# Tuning an antibody against a DUF6916 domain-containing protein

The target is a DUF6916 domain-containing protein from Skermanella stibiiresistens: MGVMMICEVVEIDYFQKQIGNIFMAQIGMEQVELRLIRIKEEVRGPRSTRTPFTLTFANPRDDERLERGRYDLVSEEGRKFQEVNLAPQAVRGQIQTYVAFFR

The starting antibody Fv: VH: QVQLVQSGAEVKKPGSSVKVSCKASGGTISTYIISWVRQAPGQGLEWMGGIISFLEDTNYAQKFQGRVTITADESTSTAYMELSSLRSEDTAVYYCARGSVLVKYLSLDVWGKGTTVTVSS VL: QSVLTQPPSVSAAPGQKVTISCSGSSSINDDSSVSWYQQLPGTAPKLLIYDDNKRASGIPDRFSGSKSGTSATLGITGLQTGDEADYYCGTSGSGVLKRLVFGGGTKLTVL

The two are predicted to dock like this:
Amino acid sequence: MGVMMICEVVEIDYFQKQIGNIFMAQIGMEQVELRLIRIKEEVRGPRSTRTPFTLTFANPRDDERLERGRYDLVSEEGRKFQEVNLAPQAVRGQIQTYVAFFR
Amino acid sequence: QVQLVQSGAEVKKPGSSVKVSCKASGGTISTYIISWVRQAPGQGLEWMGGIISFLEDTNYAQKFQGRVTITADESTSTAYMELSSLRSEDTAVYYCARGSVLVKYLSLDVWGKGTTVTVSS
Amino acid sequence: QSVLTQPPSVSAAPGQKVTISCSGSSSINDDSSVSWYQQLPGTAPKLLIYDDNKRASGIPDRFSGSKSGTSATLGITGLQTGDEADYYCGTSGSGVLKRLVFGGGTKLTVL
Repeated sequence: MGVMMICEVVEIDYFQKQIGNIFMAQIGMEQVELRLIRIKEEVRGPRSTRTPFTLTFANPRDDERLERGRYDLVSEEGRKFQEVNLAPQAVRGQIQTYVAFFR
Repeated sequence: QVQLVQSGAEVKKPGSSVKVSCKASGGTISTYIISWVRQAPGQGLEWMGGIISFLEDTNYAQKFQGRVTITADESTSTAYMELSSLRSEDTAVYYCARGSVLVKYLSLDVWGKGTTVTVSS
Repeated sequence: QSVLTQPPSVSAAPGQKVTISCSGSSSINDDSSVSWYQQLPGTAPKLLIYDDNKRASGIPDRFSGSKSGTSATLGITGLQTGDEADYYCGTSGSGVLKRLVFGGGTKLTVL
């Protein structure tokens, strides 16, 4: 039933249900675990037609770090999100986090 | 290992506010949700809310929405809970406790010793 | 609001087994996790069980947890006088906002 015009609302709603769940970032044949820990709605600019949002992911394993770049993500339910731009943040408390901005 | 050290007991008048601190000694608060739980005399535990410190991402129980403010200072590894418009029913021991942000479900694995807040006229 | 129901008290003799129930038709389900806490007299609570059935670090295996349907159970075998305490269940669900709801507590008396 979903239509494209409500896709960003459906997408944010999907991610809201996934807070606490693992997304697997694909690197060739390898995968990196990313736990979705936050969704933040951003301030809508005067020219924006939609409310942008930011996802924050934490790597619960301290064994592999992603460089800034685009990654395919797969949710625990098997839904695929292509070419998600992940920007690594400063490490805090030995946790690496990544931010994905959705316009 | 990690200890949550809370500020000392407080005696307050109705209508005022109280701010209780919770410092993580021997560790960081960055990987944790810091929760506040209160317990009135002879009663059970009541979750008030929590914060993911580095995101300043808070969640409050509906009963306390509008009266409670939870904040954190990463540089001192300290969380704070402020409860305003105090009433005699707010007399309780206030605990801070932590759960991991890296797991799916909240459980509170380290607890402070509690701060007694007495609200009396 | 969601309510977790526990018996107000239970009792048993040293060496026996006791179970403490926790019921919550809207709070306990497949999308939630149950944790159990022990509060000895005059002390802060201590985590015993998380994720329905996993023991916290340092908790002996005579403490056990389970979840079925809308109910959870804490089991304690080989009761000792030092087990006399209040016991609380708590639930947490997944989603946008992590939250914890406590049961009313059960006073365990060891006679």

All structures and binding outcomes here are computed predictions, with no experimental measurements behind them.

## 1. H:D57Q, H:L102E, H:K104Q

The first variant puts H:D57Q, H:L102E and H:K104Q into the starting design, and it is predicted to bind far more weakly. (H: and L: mark the heavy and light chains, each numbered sequentially; target residues have no prefix.)

Originally, H:D57 rests against R38 and H:K104 hydrogen-bonds to N21. H:L102 nestles against P60 and I95 while its backbone bonds to R35. The variant has no reliable placement, perhaps partly because glutamate suits that greasy patch poorly. The start remains the template, meaning the best design so far.

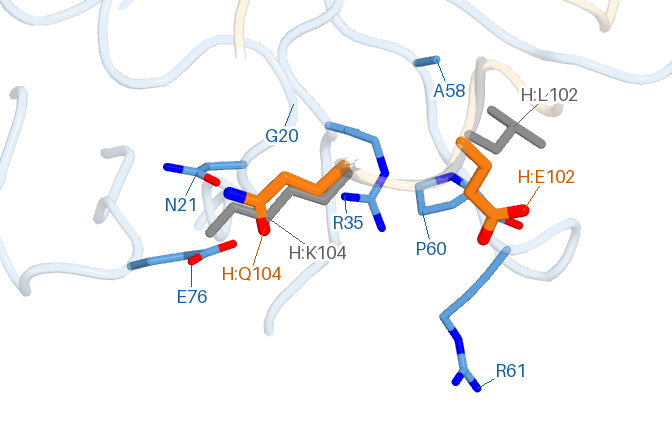
H:L102E and H:K104Q are overlaid on the earlier pose, old side chains gray and new ones orange, with target residues including N21, R35 and P60 in blue. The close-ups each come from a single predicted structure, whose polar contacts are dashed; only those that persist from model to model count as bonds in the text.

## 2. H:D57G, L:S94Y, L:G95Q

Basically, H:D57G, L:S94Y and L:G95Q push predicted binding far downward. Glycine removes the side chain beside R38, while two small CDR-L3 residues that graze I19 grow bulky. Lost contact or crowding could be responsible, but the new pose is too uncertain to tell.

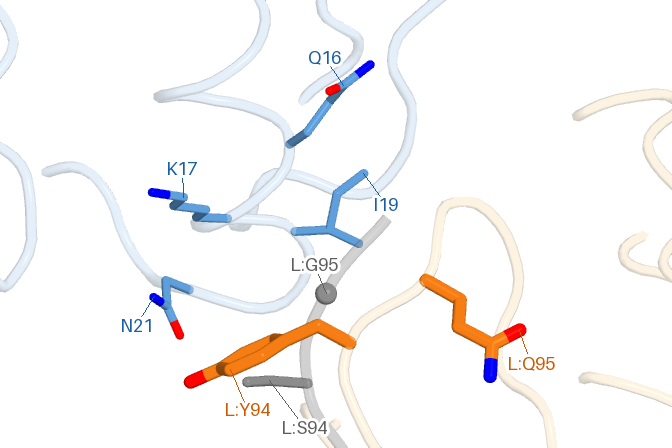
L:G95Q and L:S94Y appear with Q16, K17, I19 and N21.

## 3. H:L55M, H:L102K, L:G95D

From what the model says, H:L55M, H:L102K and L:G95D likely diminish binding greatly. H:L55 originally lies against I37 and R38, with a backbone hydrogen bond to R38. No dependable pose emerges after the swaps. A charge again replaces leucine at H:102, a plausible but unisolated cause.

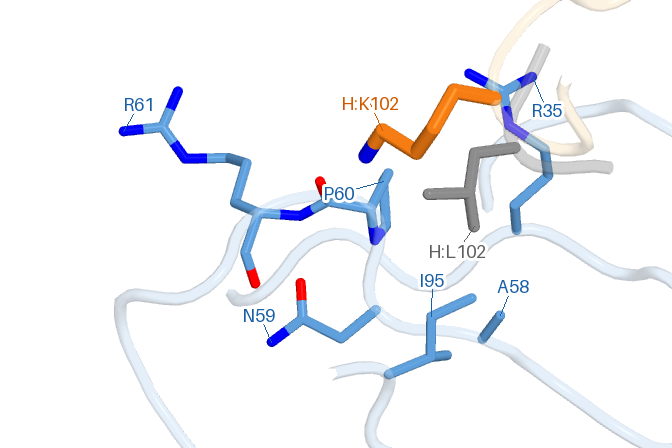
H:L102K is overlaid on the earlier pose near R35, P60 and I95.

## 4. H:T31D, H:F54L, H:L55W

Next come H:T31D, H:F54L and H:L55W. Predicted affinity improves, and this becomes the template.

H:D31 keeps threonine's contact with G93 and I95 and adds hydrogen bonds to the backbone of Q94 and I95, a natural role for a carboxylate. H:L54 gives up T97 but stays against R92 and gains a backbone hydrogen bond to it. H:W55 loses the backbone bond to R38, yet its broad ring covers T56 as well as I37 and R38. Nearby, H:D57 now forms a salt bridge with R38. Any of these gains could contribute.

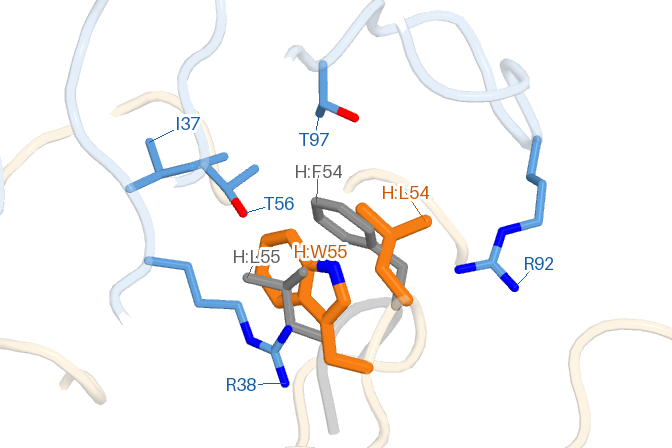
H:L55W and H:F54L appear with I37, R38, T56, R92 and T97.

## 5. H:T28A, H:L54F, H:L102M

Built from the new template, the H:T28A, H:L54F and H:L102M variant is a far weaker predicted binder. H:T28 only brushes R92 and G93, whereas H:L54 engages R92 and H:L102 meets P60 and I95. The variant cannot be placed reliably. Both leucine replacements are hydrophobic, so shape may matter too.

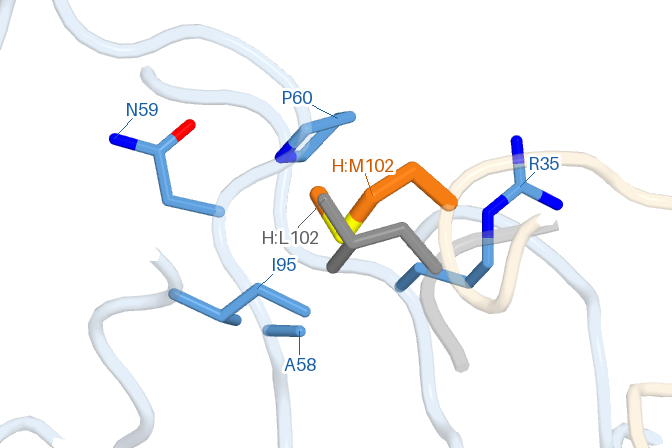
H:L102M is shown with R35, P60 and I95.

## 6. H:I33V, L:D52N, L:R99N

Together, H:I33V, L:D52N and L:R99N push predicted binding upward, and all three join the template. None holds a steady contact with the target before or after. Elsewhere, L:S94 gains a hydrogen bond to the backbone of I19, so the benefit may come indirectly from how the loops settle.

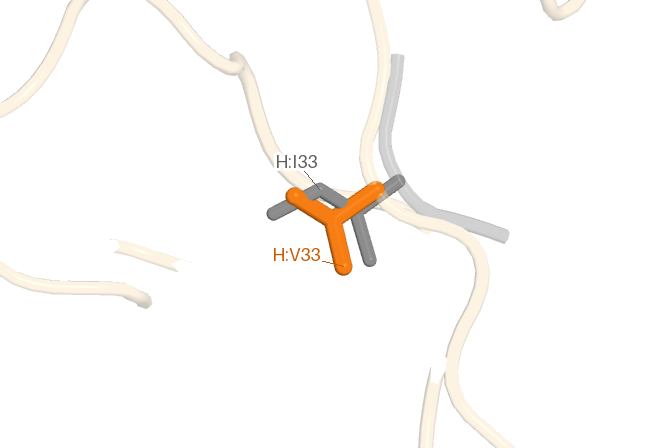
H:I33V is shown with no target residue close enough to draw.

## 7. H:D31N, H:L54Q, L:G95Q

The model suggests that H:D31N, H:L54Q and L:G95Q sharply diminish binding. Neutral H:N31 bonds to the backbone of R92 in place of Q94 and I95. H:Q54 still touches R92 but loses its backbone bond, and L:Q95 merely skims I19. H:L102 also leaves P60, and the L:S94 bond disappears, suggesting a disturbance across the interface.

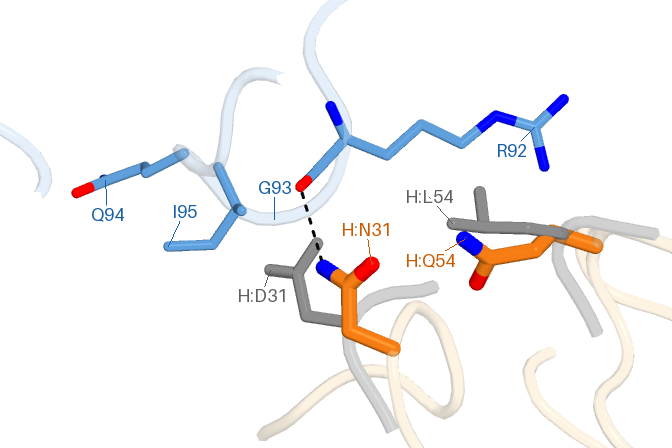
H:D31N and H:L54Q appear with R92, G93, Q94 and I95.

## 8. H:D31Y, H:L54F, L:S94D

This step tries H:D31Y, H:L54F and L:S94D. Computed affinity worsens greatly. Tyrosine lies against R92, I95 and T97 and hydrogen-bonds to T97, but aspartate's bonds to the target backbone are gone. H:F54 touches R92 without the backbone bond, and L:D94 lets go of I19. The new aromatic contacts apparently cannot repay those losses.

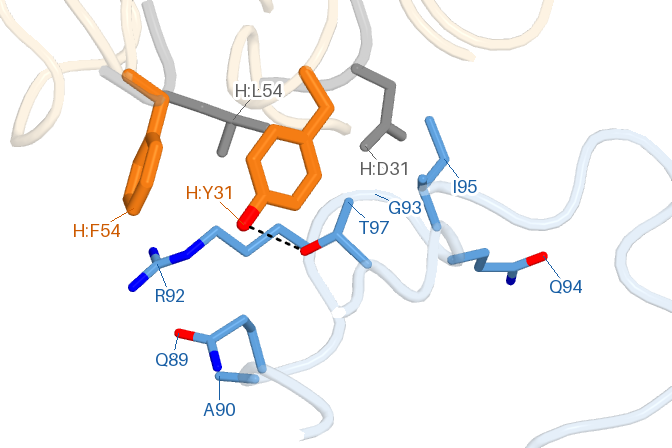
H:D31Y and H:L54F appear with R92, I95 and T97.

## 9. H:S30Y, L:G95I

With H:S30Y and L:G95I built into the template, the expected binding is far weaker. Tyrosine turns a glancing contact with R92 and G93 into real packing, while L:I95 loses glycine's faint touch on I19 and G20.

H:D31 gains contact with Q94, and H:L102 with A58 and N59. However, H:L54 loses R92 entirely and H:D31 loses its bond to I95. The ring may be displacing more useful neighbors.

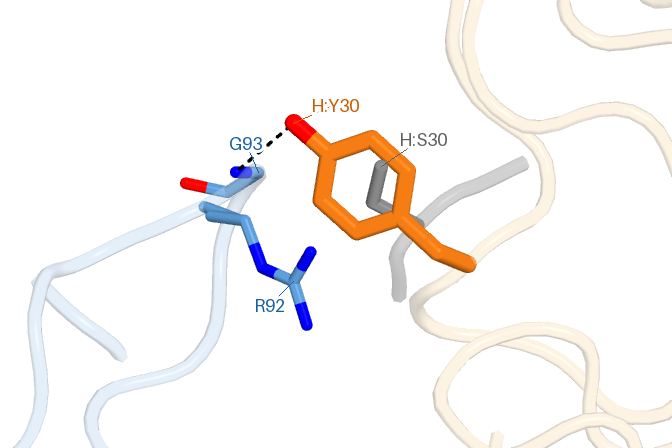
H:S30Y is shown with R92 and G93.

## 10. L:S33G, L:G93D

Basically, L:S33G and L:G93D push modelled binding upward, and both carry forward. Neither position steadily touches the target, before or after. Adding or removing glycine can alter loop flexibility, but the contacts do not explain this gain.

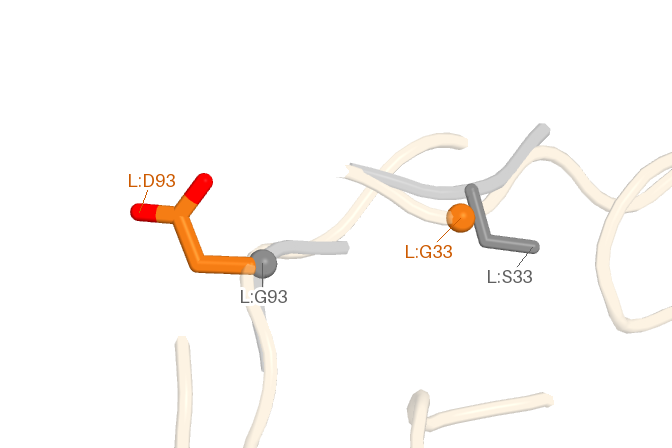
L:S33G and L:G93D are shown with no target residue close enough to draw.

## 11. H:D31W, H:W55H, H:V103F

According to the model, H:D31W, H:W55H and H:V103F likely weaken binding a great deal, leaving no trustworthy pose. Tryptophan cannot accept hydrogen bonds from Q94 and I95 as aspartate does, and histidine offers I37, R38 and T56 less surface. Phenylalanine adds bulk where valine only grazes R35. Each is a possible culprit.

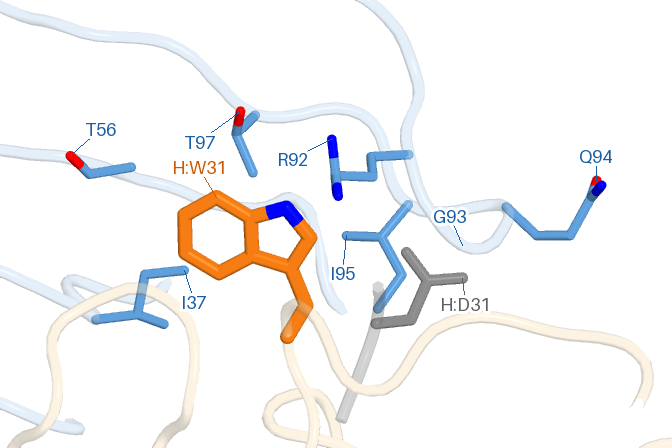
H:D31W appears with R92, G93, Q94 and I95.

## 12. H:D57G, L:K98Y

Here the swaps are H:D57G and L:K98Y. Predicted affinity falls steeply. Glycine erases the salt bridge with R38, while L:Y98 trades a faint contact with I19 for one with I37.

H:L54 stops packing against R92, H:W55 leaves T56, and L:S94 loses its bond, despite added contacts for H:D31 and H:L102. The salt bridge may steady CDR-H2, though H:D57G is not tested alone.

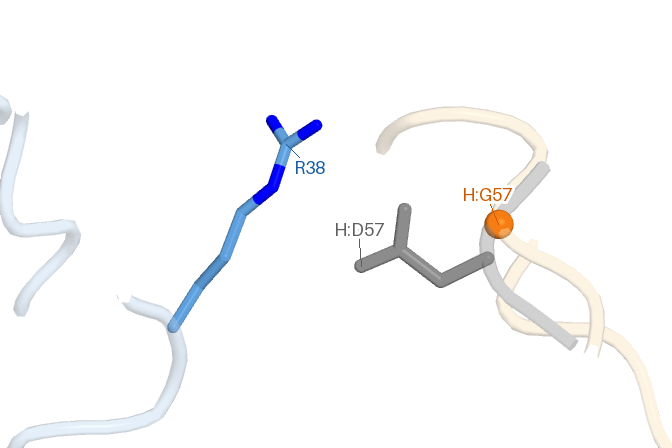
H:D57G is shown with R38.

## 13. H:L54I, H:L102F, L:S94N

The variant carrying H:L54I, H:L102F and L:S94N is a much weaker predicted binder than the template. Phenylalanine keeps the R35 backbone bond and I95 contact, exchanging P60 for I37, A58 and T97. Meanwhile H:D31 loses I95, possibly crowded out by the ring. H:I54 and L:N94 also lack their predecessors' hydrogen bonds to R92 and I19.

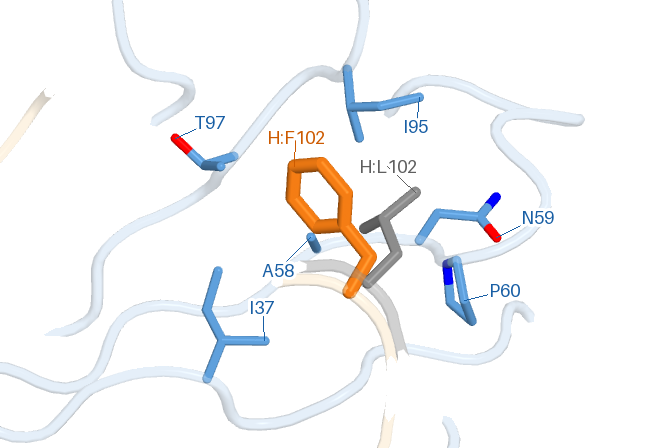
H:L102F appears with I37, A58, P60, I95 and T97.

## 14. H:L54K, H:V101H, H:K104V

From what the model says, H:L54K, H:V101H and H:K104V likely diminish binding severely. The pose is unresolved, so explanations are tentative. Lysine at H:54 could repel R92, histidine may crowd I37 and I95 where valine only brushes them, and valine's side chain at H:104 cannot hydrogen-bond to N21.

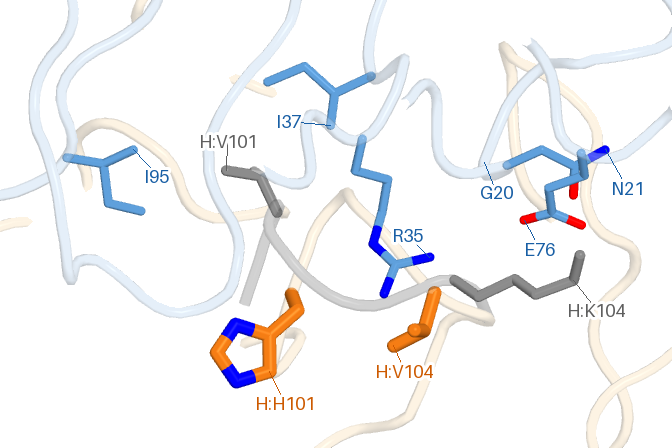
H:K104V and H:V101H are overlaid on the earlier pose near N21, I37 and I95.

## 15. H:D31T, H:W55L

H:D31T and H:W55L restore two starting residues. Computed affinity worsens greatly. Threonine still touches G93 and I95 but lacks the bonds to the target backbone. Leucine recovers its backbone bond to R38 and loses T56.

A new H:S53 backbone bond to R92 and H:L54 contact with T97 do not compensate. This supports H:D31 and H:W55 as a pair, without separating their contributions.

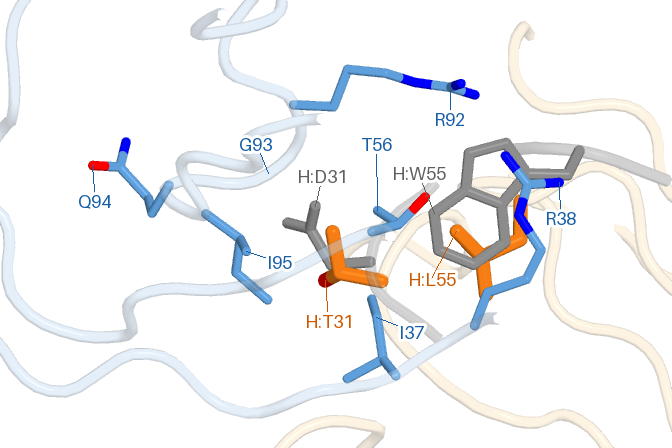
H:W55L and H:D31T appear with I37, R38, T56, Q94 and I95.

## 16. H:L54E, H:L102M, L:G95R

Together, H:L54E, H:L102M and L:G95R push predicted binding far downward. They replace the leucine against R92, the leucine against P60 and I95, and the glycine beside I19 and G20. Glutamate might seem a natural partner for R92, but no convincing pose forms, and the cause cannot be assigned to one swap.

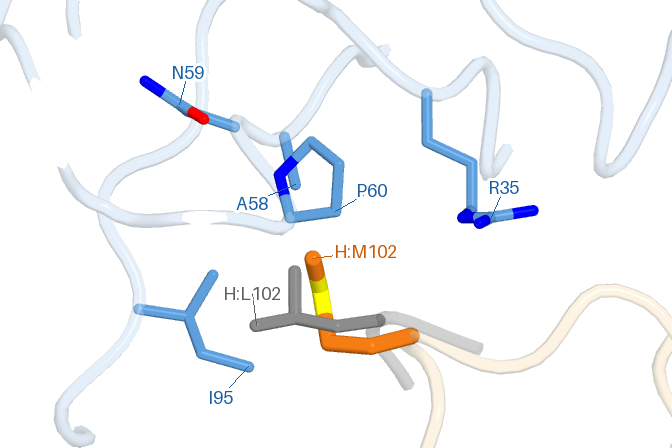
H:L102M appears with R35, P60 and I95.

## What this target wants

The best design is the template from step 10, predicted to bind far better than the start. It carries H:T31D, H:I33V, H:F54L, H:L55W, L:S33G, L:D52N, L:G93D and L:R99N.

Its sequence: VH: QVQLVQSGAEVKKPGSSVKVSCKASGGTISDYVISWVRQAPGQGLEWMGGIISLWEDTNYAQKFQGRVTITADESTSTAYMELSSLRSEDTAVYYCARGSVLVKYLSLDVWGKGTTVTVSS VL: QSVLTQPPSVSAAPGQKVTISCSGSSSINDDSGVSWYQQLPGTAPKLLIYDNNKRASGIPDRFSGSKSGTSATLGITGLQTGDEADYYCGTSDSGVLKNLVFGGGTKLTVL

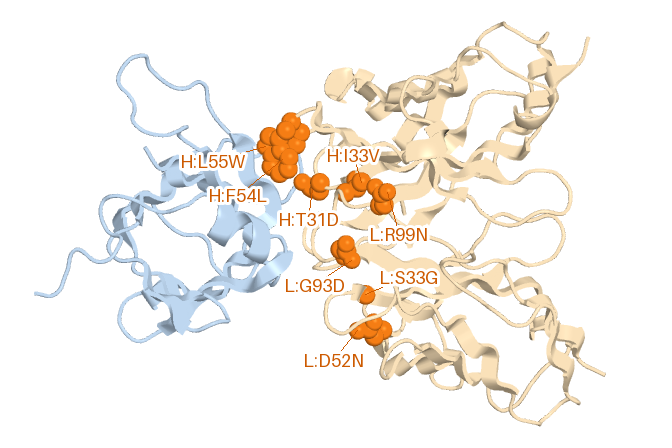
The final complex shows the target in pale blue and the binder in pale orange, with side chains that differ from the start as orange spheres.

The confidently modelled interface rests mostly on the heavy chain. At the target's R92 to I95 loop, the predictions favor aspartate at H:31 to bond with the backbone and leucine at H:54 against R92. H:S30 and a salt bridge from framework H:E74 also hold that arginine.

On the strands, they favor a broad aromatic at H:55 over I37, R38 and T56, and an acid at H:57 to pair with R38. Leucine at H:102 fits P60 and I95 while its backbone bonds to R35. Polar H:K104 and small L:S94 supply hydrogen bonds to N21 and the I19 backbone.

The predictions disfavor variants that remove the acids at H:31 or H:57, replace either leucine, or enlarge H:S30, L:S94 or L:G95. Since the swaps come in groups, these warnings apply to combinations. Extra packing repeatedly fails to make up for lost polar contacts, while both later gains come from positions that do not steadily touch the target.